The target is a HEPN domain-containing protein from Bacillota.

Target sequence: MANAKEKLESAKLLLDAGKYKDSIGRSYYAIFTSLRAVLSKDGVDFSKHAGVIAYFQREYIKTGIFDKKYSKYVQSVFQIRNSCDYDDFFIASRQDAEEQYQKAEELYEEVKAFLEK

Starting binder sequence: IMEEIKRSLSELQNQAVDGGDPLELYIRFVELYFKTKRVARKVNELYRQGKISKRQRRGMLKFLSAYKDMAEAFARSSLKSYIEELKNQ

Folding the sequences together gives this model.
Amino acid sequence: MANAKEKLESAKLLLDAGKYKDSIGRSYYAIFTSLRAVLSKDGVDFSKHAGVIAYFQREYIKTGIFDKKYSKYVQSVFQIRNSCDYDDFFIASRQDAEEQYQKAEELYEEVKAFLEK
Amino acid sequence: IMEEIKRSLSELQNQAVDGGDPLELYIRFVELYFKTKRVARKVNELYRQGKISKRQRRGMLKFLSAYKDMAEAFARSSLKSYIEELKNQ
Repeated sequence: MANAKEKLESAKLLLDAGKYKDSIGRSYYAIFTSLRAVLSKDGVDFSKHAGVIAYFQREYIKTGIFDKKYSKYVQSVFQIRNSCDYDDFFIASRQDAEEQYQKAEELYEEVKAFLEK
Repeated sequence: IMEEIKRSLSELQNQAVDGGDPLELYIRFVELYFKTKRVARKVNELYRQGKISKRQRRGMLKFLSAYKDMAEAFARSSLKSYIEELKNQ
């Protein structure tokens, strides 16, 4: 969890500095790290991000342990991050970066609360 | 084409969360997996024809690889759900 918090702090700094594309990348990594922390409770890890995401959705979202909105948060950051990689002229707005940061922070806090039980 | 792949993945992921039929979802994720592979071959063909740049090819293949991995992971997840349903009969 400390690693995810560090990434959130980096995402906020990059957002405030106008480095929106970089901020989105940090938000994505914070989300991913938070998901890995949840999966570690089951003793599970995957080498690919897709495996982590699929496991979380099936075992924690579909079951109702985490709200369905968090599946949409993960989808959103995945799509925006991949758009940045795909389109060299993709320009991330401040709104895009801020939305992803807020979603990442919300998921981080939910995961932190879940793990502290 | 790329937008179609993006939309298809999102729709299938939403259906999975909303309790869609796991067998149908498995089949559709497998179809998406093979579609991403077919599109990747087309991208390489366009590059060899000089119709896209080296930079465009790299970005498109990176995008397709990410979506291919997602389709595969979710196909496996859907199959697991289907098998679990059979055990409850």

The structures and changes in binding described here are all predicted by computation, not measured.

Would Y67T with S77Y make the binder better?

Result: Probably not; it looks worse. The binder's Tyr67 rests against target Phe78 and Asn82, while its Ser77 only grazes target Ala54 and Arg58. The variant has no reliable placement on the target. Threonine may be too short, or tyrosine too bulky at 77. The starting design remains the parent.

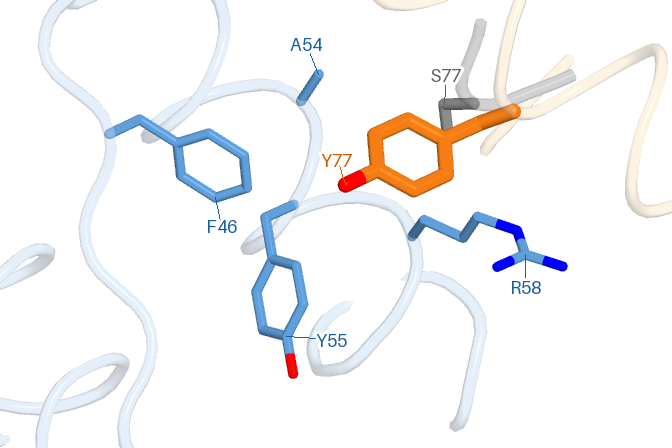
S77Y beside target Ala54, Tyr55 and Arg58, with the old side chain gray, the new one orange and target residues blue. Each close-up shows one of several predicted models, with close polar atoms joined by dashes; only those that persist from model to model count as bonds in the text.

Is the K6R, R55M variant predicted to bind more weakly than the parent, or more strongly?

Result: Probably neither; the predictions are roughly equal. Arginine at binder position 6 lies against target Gln79, as lysine does. Methionine at 55 gives up the salt bridge to target Asp88, suggesting that this charge pair is dispensable. Neither replacement is kept.

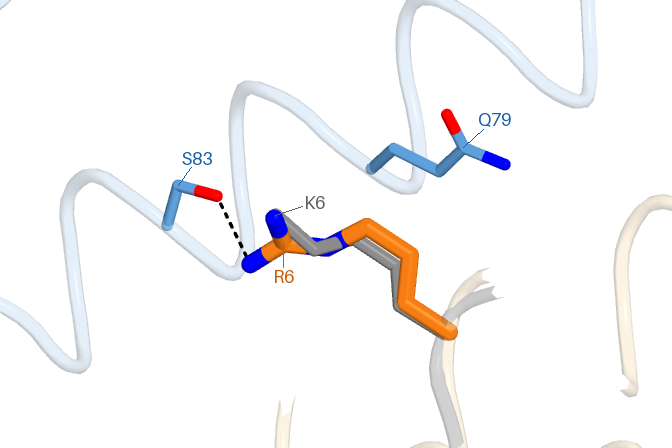
K6R near target Gln79 and Ser83.

What happens to affinity when S10A and A66H are introduced?

Result: Predicted affinity holds steady. Alanine cannot make binder Ser10's hydrogen bond to target Gln75. Histidine at 66 keeps alanine's contact with target Phe78 and adds packing and a hydrogen bond with Asn82. Loss and gain may cancel, or both may be minor. The parent is unchanged.

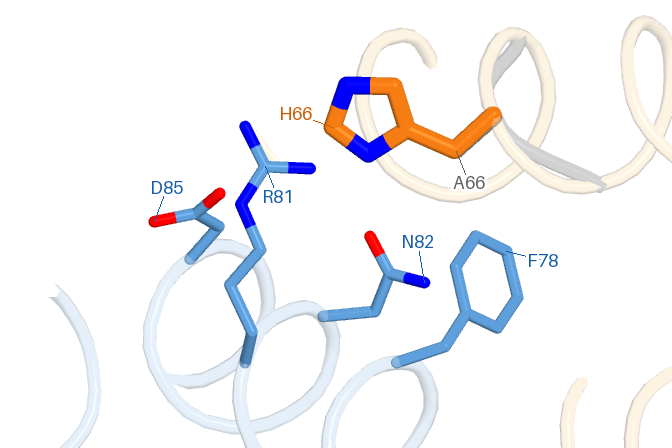
A66H with target Phe78 and Asn82.

Is there any binding penalty from K6Y with N14D?

Result: None is predicted, and no bonus either. Tyrosine takes over binder Lys6's contact with target Gln79. Aspartate at 14 preserves asparagine's hydrogen bond to target Gln75 and turns the one to Lys72 into a salt bridge. Elsewhere, binder Phe63 gains contact with target Asn82, while binder Ala66 loses Phe78. The variant is set aside.

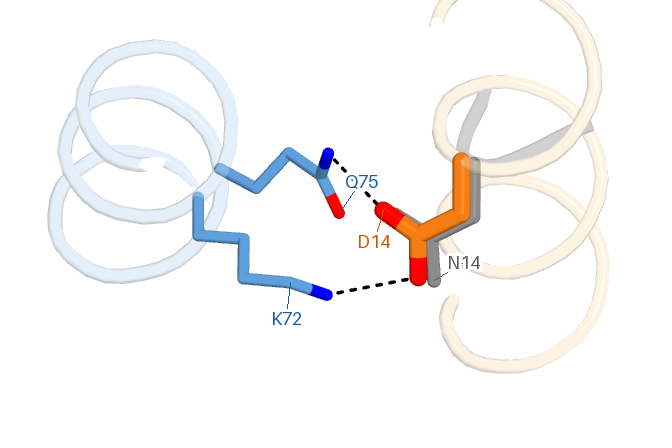
N14D facing target Lys72 and Gln75.

Are Y67E and F74Q together expected to make the binder stick better?

Result: Yes, predicted binding improves. Binder Tyr67's packing against target Phe78 and Asn82 gives way to hydrogen bonds from glutamate to Gln79 and Asn82. Binder Phe74 lies on target Ile53, Ala54 and Gln57; its glutamine replacement keeps the Ala54 contact and hydrogen-bonds to Gln57. Binder Gln13 also gains a bond to target Gln57, though binder Asn14 loses its bond to Lys72.

These target amides seem to prefer polar partners to aromatic rings, although the two replacements cannot be credited separately. This variant becomes the parent.

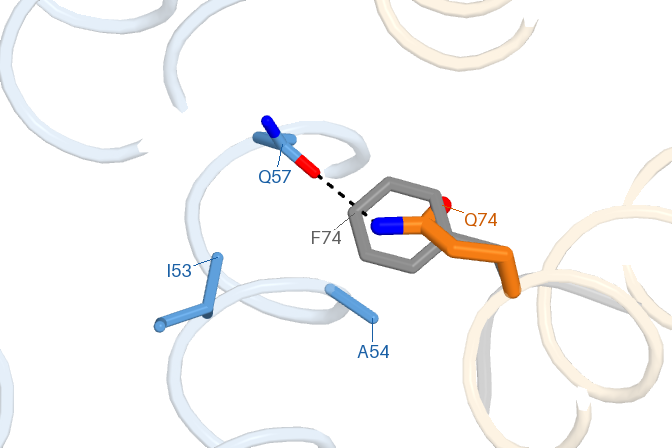
F74Q against target Ile53, Ala54 and Gln57.

Should A66R with E84G be avoided?

Result: Yes, predicted binding drops sharply, and no dependable bound arrangement emerges. In the parent, binder Ala66 only brushes target Phe78 and Asn82, and binder Glu84 brushes Arg58. Histidine is accommodated at 66, but the longer, positively charged arginine may not be. Glycine could also loosen the binder's third helix. Both are discarded.

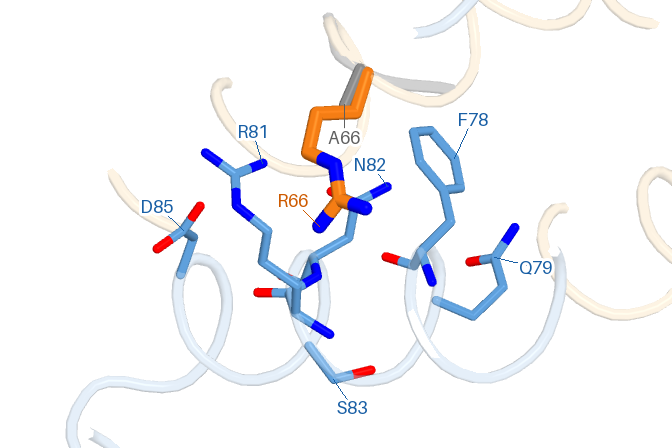
A66R laid onto the parent's pose, near target Phe78, Arg81 and Asn82.

Would G59N with M70H improve the binder?

Result: Probably not; it looks far worse, with no trustworthy pose. Binder Met70 fits against target Ala50, Ile53 and Phe78, a hydrophobic patch likely to suit flexible methionine better than rigid, polar histidine. Asparagine might also crowd target Asp85 and Tyr86, which binder Gly59 only skims. The parent stands.

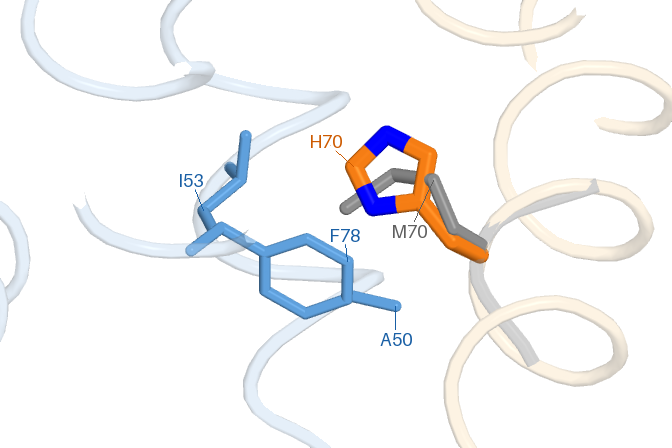
M70H laid onto the parent's pose, among target Ala50, Ile53 and Phe78.

Is the S10H, D69F variant expected to bind more weakly or more strongly than the parent?

Result: More weakly, by the prediction. Histidine at binder position 10 makes fuller contact with target Gln75 and Gln79 than serine does. Phenylalanine at 69 still touches target Lys48 but forfeits aspartate's salt bridge. Hydrogen bonds from binder Lys6 to target Ser83 and from binder Glu67 to target Gln79 also vanish. These polar losses plausibly outweigh the extra packing, and the variant is dropped.

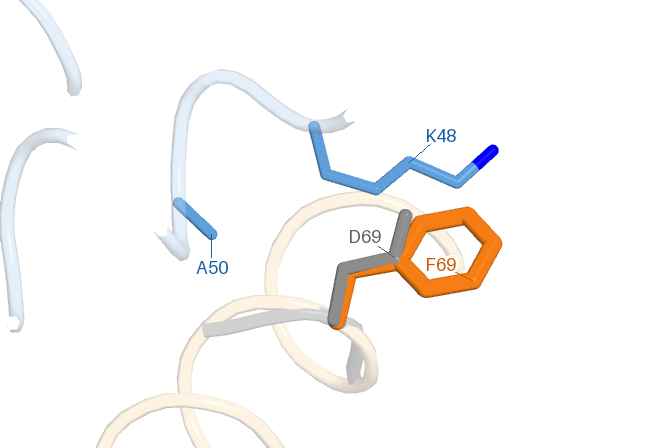
D69F beside target Lys48 and Ala50.

How does affinity respond to G19Q with K62A?

Result: Predicted affinity falls. Binder loop position 19 hardly reaches target Lys62 as either glycine or glutamine. Alanine at the binder's own position 62 removes the packing and salt bridge with target Asp85. The binder shifts, losing contacts with target Gln57, Ser71 and Tyr86. The salt bridge may help hold it in place, though removing a loop glycine could matter too. Neither replacement is retained.

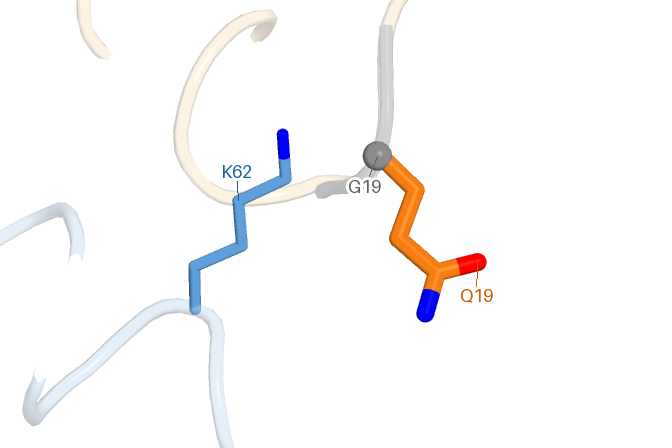
G19Q near target Lys62.

Do S81T and E84M carry a binding penalty?

Result: None in the prediction, nor any bonus. Threonine at binder position 81, like serine, stays at the fringe of target Arg58 and Lys62. Methionine at 84 loses glutamate's faint contact with target Arg58, so Glu84 appears to contribute little here. The parent stays.

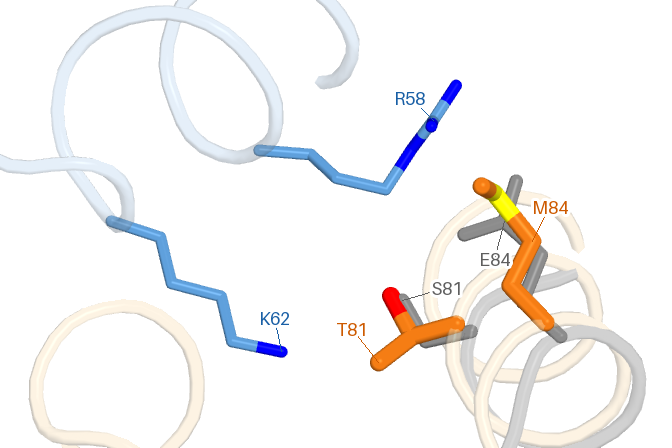
S81T and E84M near target Arg58 and Lys62.

Does E67T with A73G help the binder hold the target?

Result: No, predicted binding gets worse, and the pose becomes uncertain. Threonine is probably too short to reproduce binder Glu67's hydrogen bonds to target Gln79 and Asn82, consistent with the setback for the earlier Thr67 variant. Glycine also removes the methyl group that binder Ala73 sets against target Ala50. Both are left behind.

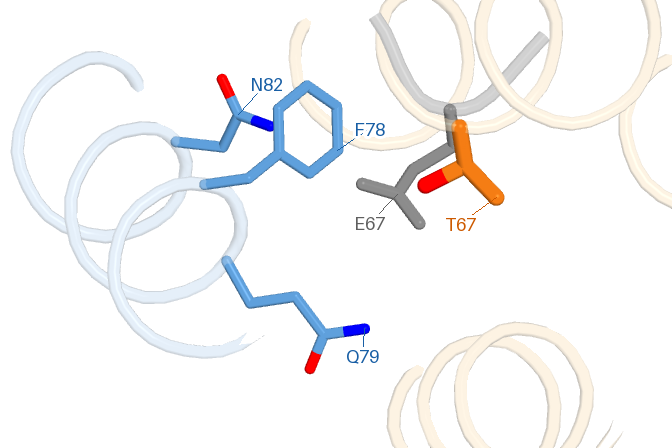
E67T beside target Phe78, Gln79 and Asn82.

Should S10Y with A73L be avoided?

Result: Not necessarily; the pair is predicted to be neutral. Tyrosine at binder position 10 leans on target Gln75, which serine scarcely meets. Leucine at 73 extends alanine's contact with target Ala50 to Gly51. Both sites seem to have room for bulk without rewarding it, and the parent is retained.

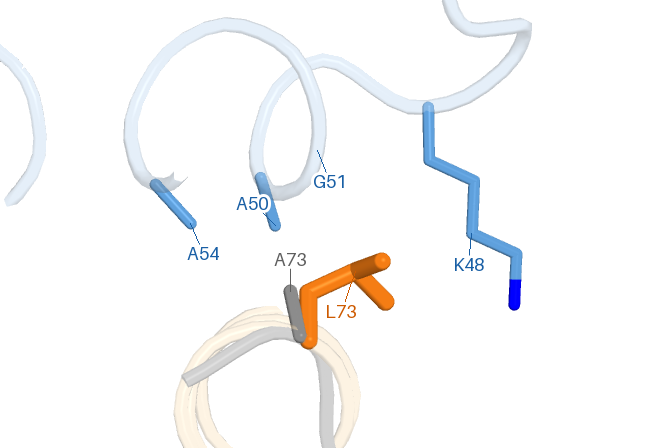
A73L over target Ala50 and Gly51.

Would F63V with E84Q make a better binder?

Result: Probably not; it looks much worse, and the variant finds no convincing pose. Binder Phe63 lies against target Asn82 and Tyr86, a span that valine is unlikely to cover. Since binder Glu84 hardly touches target Arg58 and can give way to methionine, losing the ring is the likelier cause. Neither replacement goes forward.

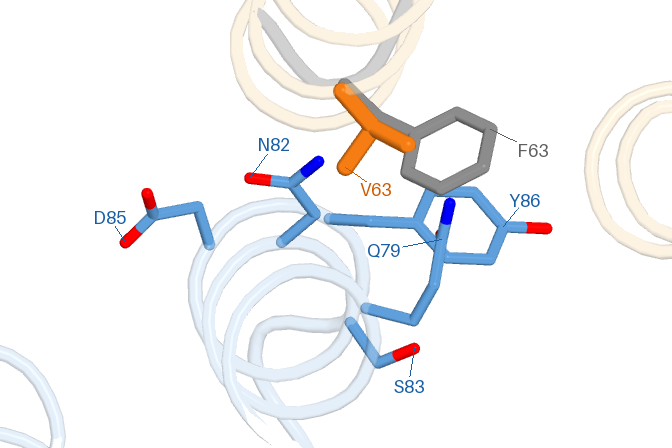
F63V laid onto the parent's pose, near target Asn82 and Tyr86.

Is the F63Y, E67R variant predicted to be a weaker or a stronger binder than the parent?

Result: Much weaker, as modelled, and again without a credible pose. Tyrosine adds a hydroxyl to the binder ring that meets target Asn82 and Tyr86. Arginine reverses the charge at 67 and may be too long to take over glutamate's bonds to target Gln79 and Asn82. This variant alone cannot separate the two effects, and it is discarded.

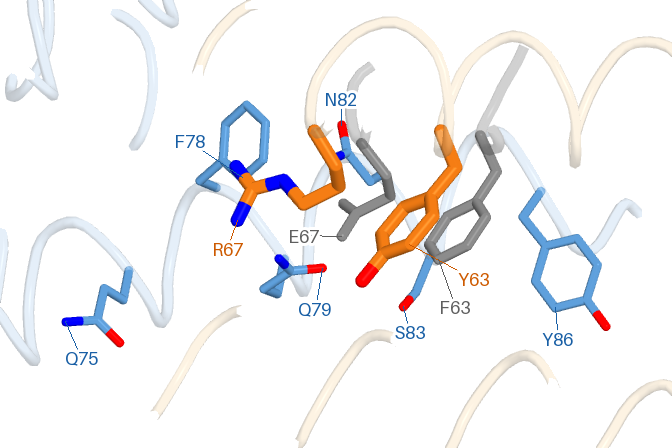
F63Y and E67R laid onto the parent's pose, around target Gln79, Asn82 and Tyr86.

What happens to affinity with E67Q and S81E?

Result: Predicted affinity rises. Glutamine at binder position 67 keeps the hydrogen bond to target Gln79 but not the one to Asn82. Glutamate at 81 forms salt bridges with target Arg58 and Lys62, both almost out of serine's reach.

Target Arg58 also gains hydrogen bonds with binder Gln74, loses one with binder Ser77, and no longer sits near the like charge of binder Lys80. Better pairing around this positive patch is a plausible explanation, though neither replacement is tested alone. This variant is the new parent.

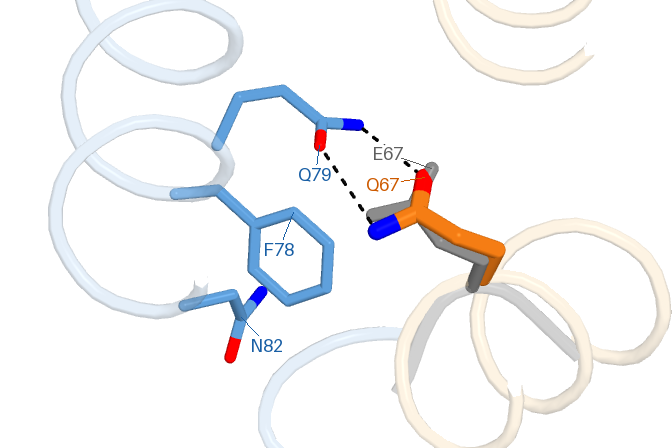
E67Q with target Phe78, Gln79 and Asn82.

Is there a binding penalty for M2G with S10N?

Result: None; a large bonus is predicted. Neither methionine nor glycine at binder position 2 makes lasting contact with the target. At 10, serine's hydrogen bond to target Gln75, present in this parent, is lost, and asparagine only grazes Gln75 and Gln79. The contacts do not explain the gain. Both replacements pass into the new parent.

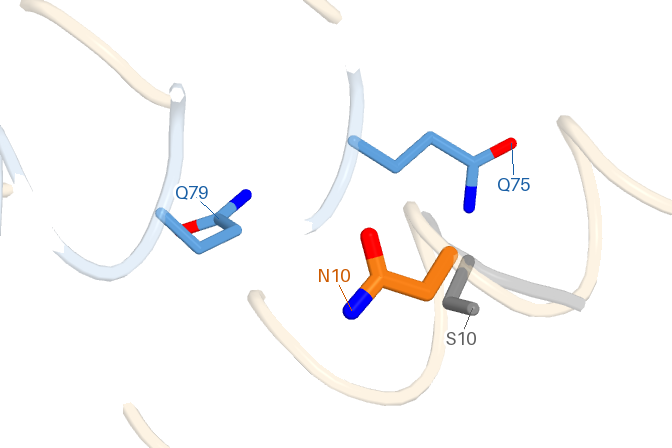
S10N near target Gln75 and Gln79.

Are N10Q and F63Y expected to make the binder stick better?

Result: No, predicted binding stays roughly where it is. Glutamine at binder position 10 is as loosely engaged with target Gln75 and Gln79 as asparagine. Tyr63 preserves phenylalanine's contacts with target Asn82 and Tyr86. That tolerance points to E67R as the likelier problem in the earlier F63Y variant, although the parents differ. Neither replacement is adopted.

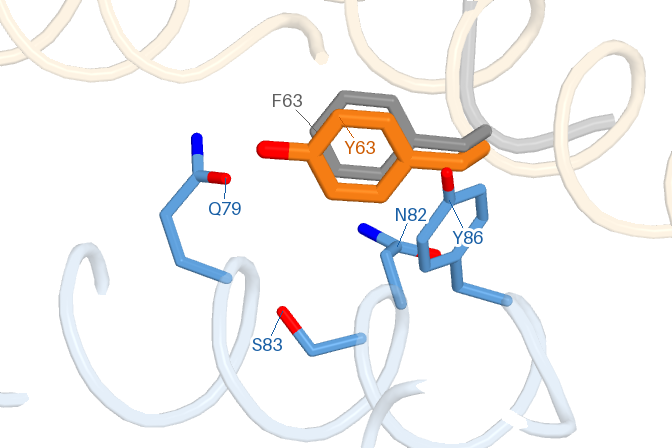
F63Y against target Asn82 and Tyr86.

The best design overall carries M2G, S10N, Y67Q, F74Q and S81E. It is predicted to bind far better than the starting design, with a confidently modelled interface.

Final binder sequence: IGEEIKRSLNELQNQAVDGGDPLELYIRFVELYFKTKRVARKVNELYRQGKISKRQRRGMLKFLSAQKDMAEAQARSSLKEYIEELKNQ

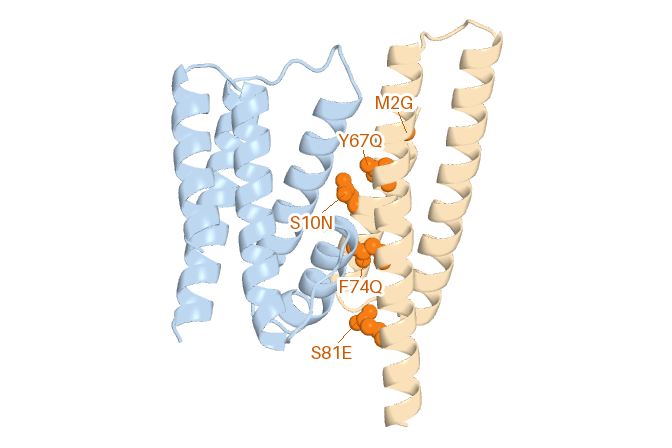
The final complex, with the target pale blue, the binder pale orange and side chains that differ from the start as orange spheres.

What does this target want from a binder?

The predictions favor an interface carried mainly by the binder's third helix: an aromatic ring at 63 against target Asn82 and Tyr86, and methionine at 70 against target Ala50, Ile53 and Phe78. Around these, they favor glutamine or glutamate at 67 for target Gln79, and glutamine at 74 for target Gln57 and Arg58. Complementary charges complete the fit, with binder Lys62 facing target Asp85, binder Asp69 facing target Lys48, and binder Glu81 facing target Arg58 and Lys62.

The first helix adds Gln13, Asn14, Val17 and Asp18, which together meet target Gln57, Ile61, Lys68 and Gln75. Binder Gly2 and Asn10 are favored as a pair, for reasons that remain unclear. Binder positions 6, 55 and 84 look more forgiving.

Because every replacement is tested in a pair, the warnings are provisional. The predictions argue against removing the ring at 63, placing histidine at 70, using threonine or arginine at 67, and stripping the charge from 62 or 69. Arginine at 66, tyrosine at 77 and new glycines in the third helix also call for caution.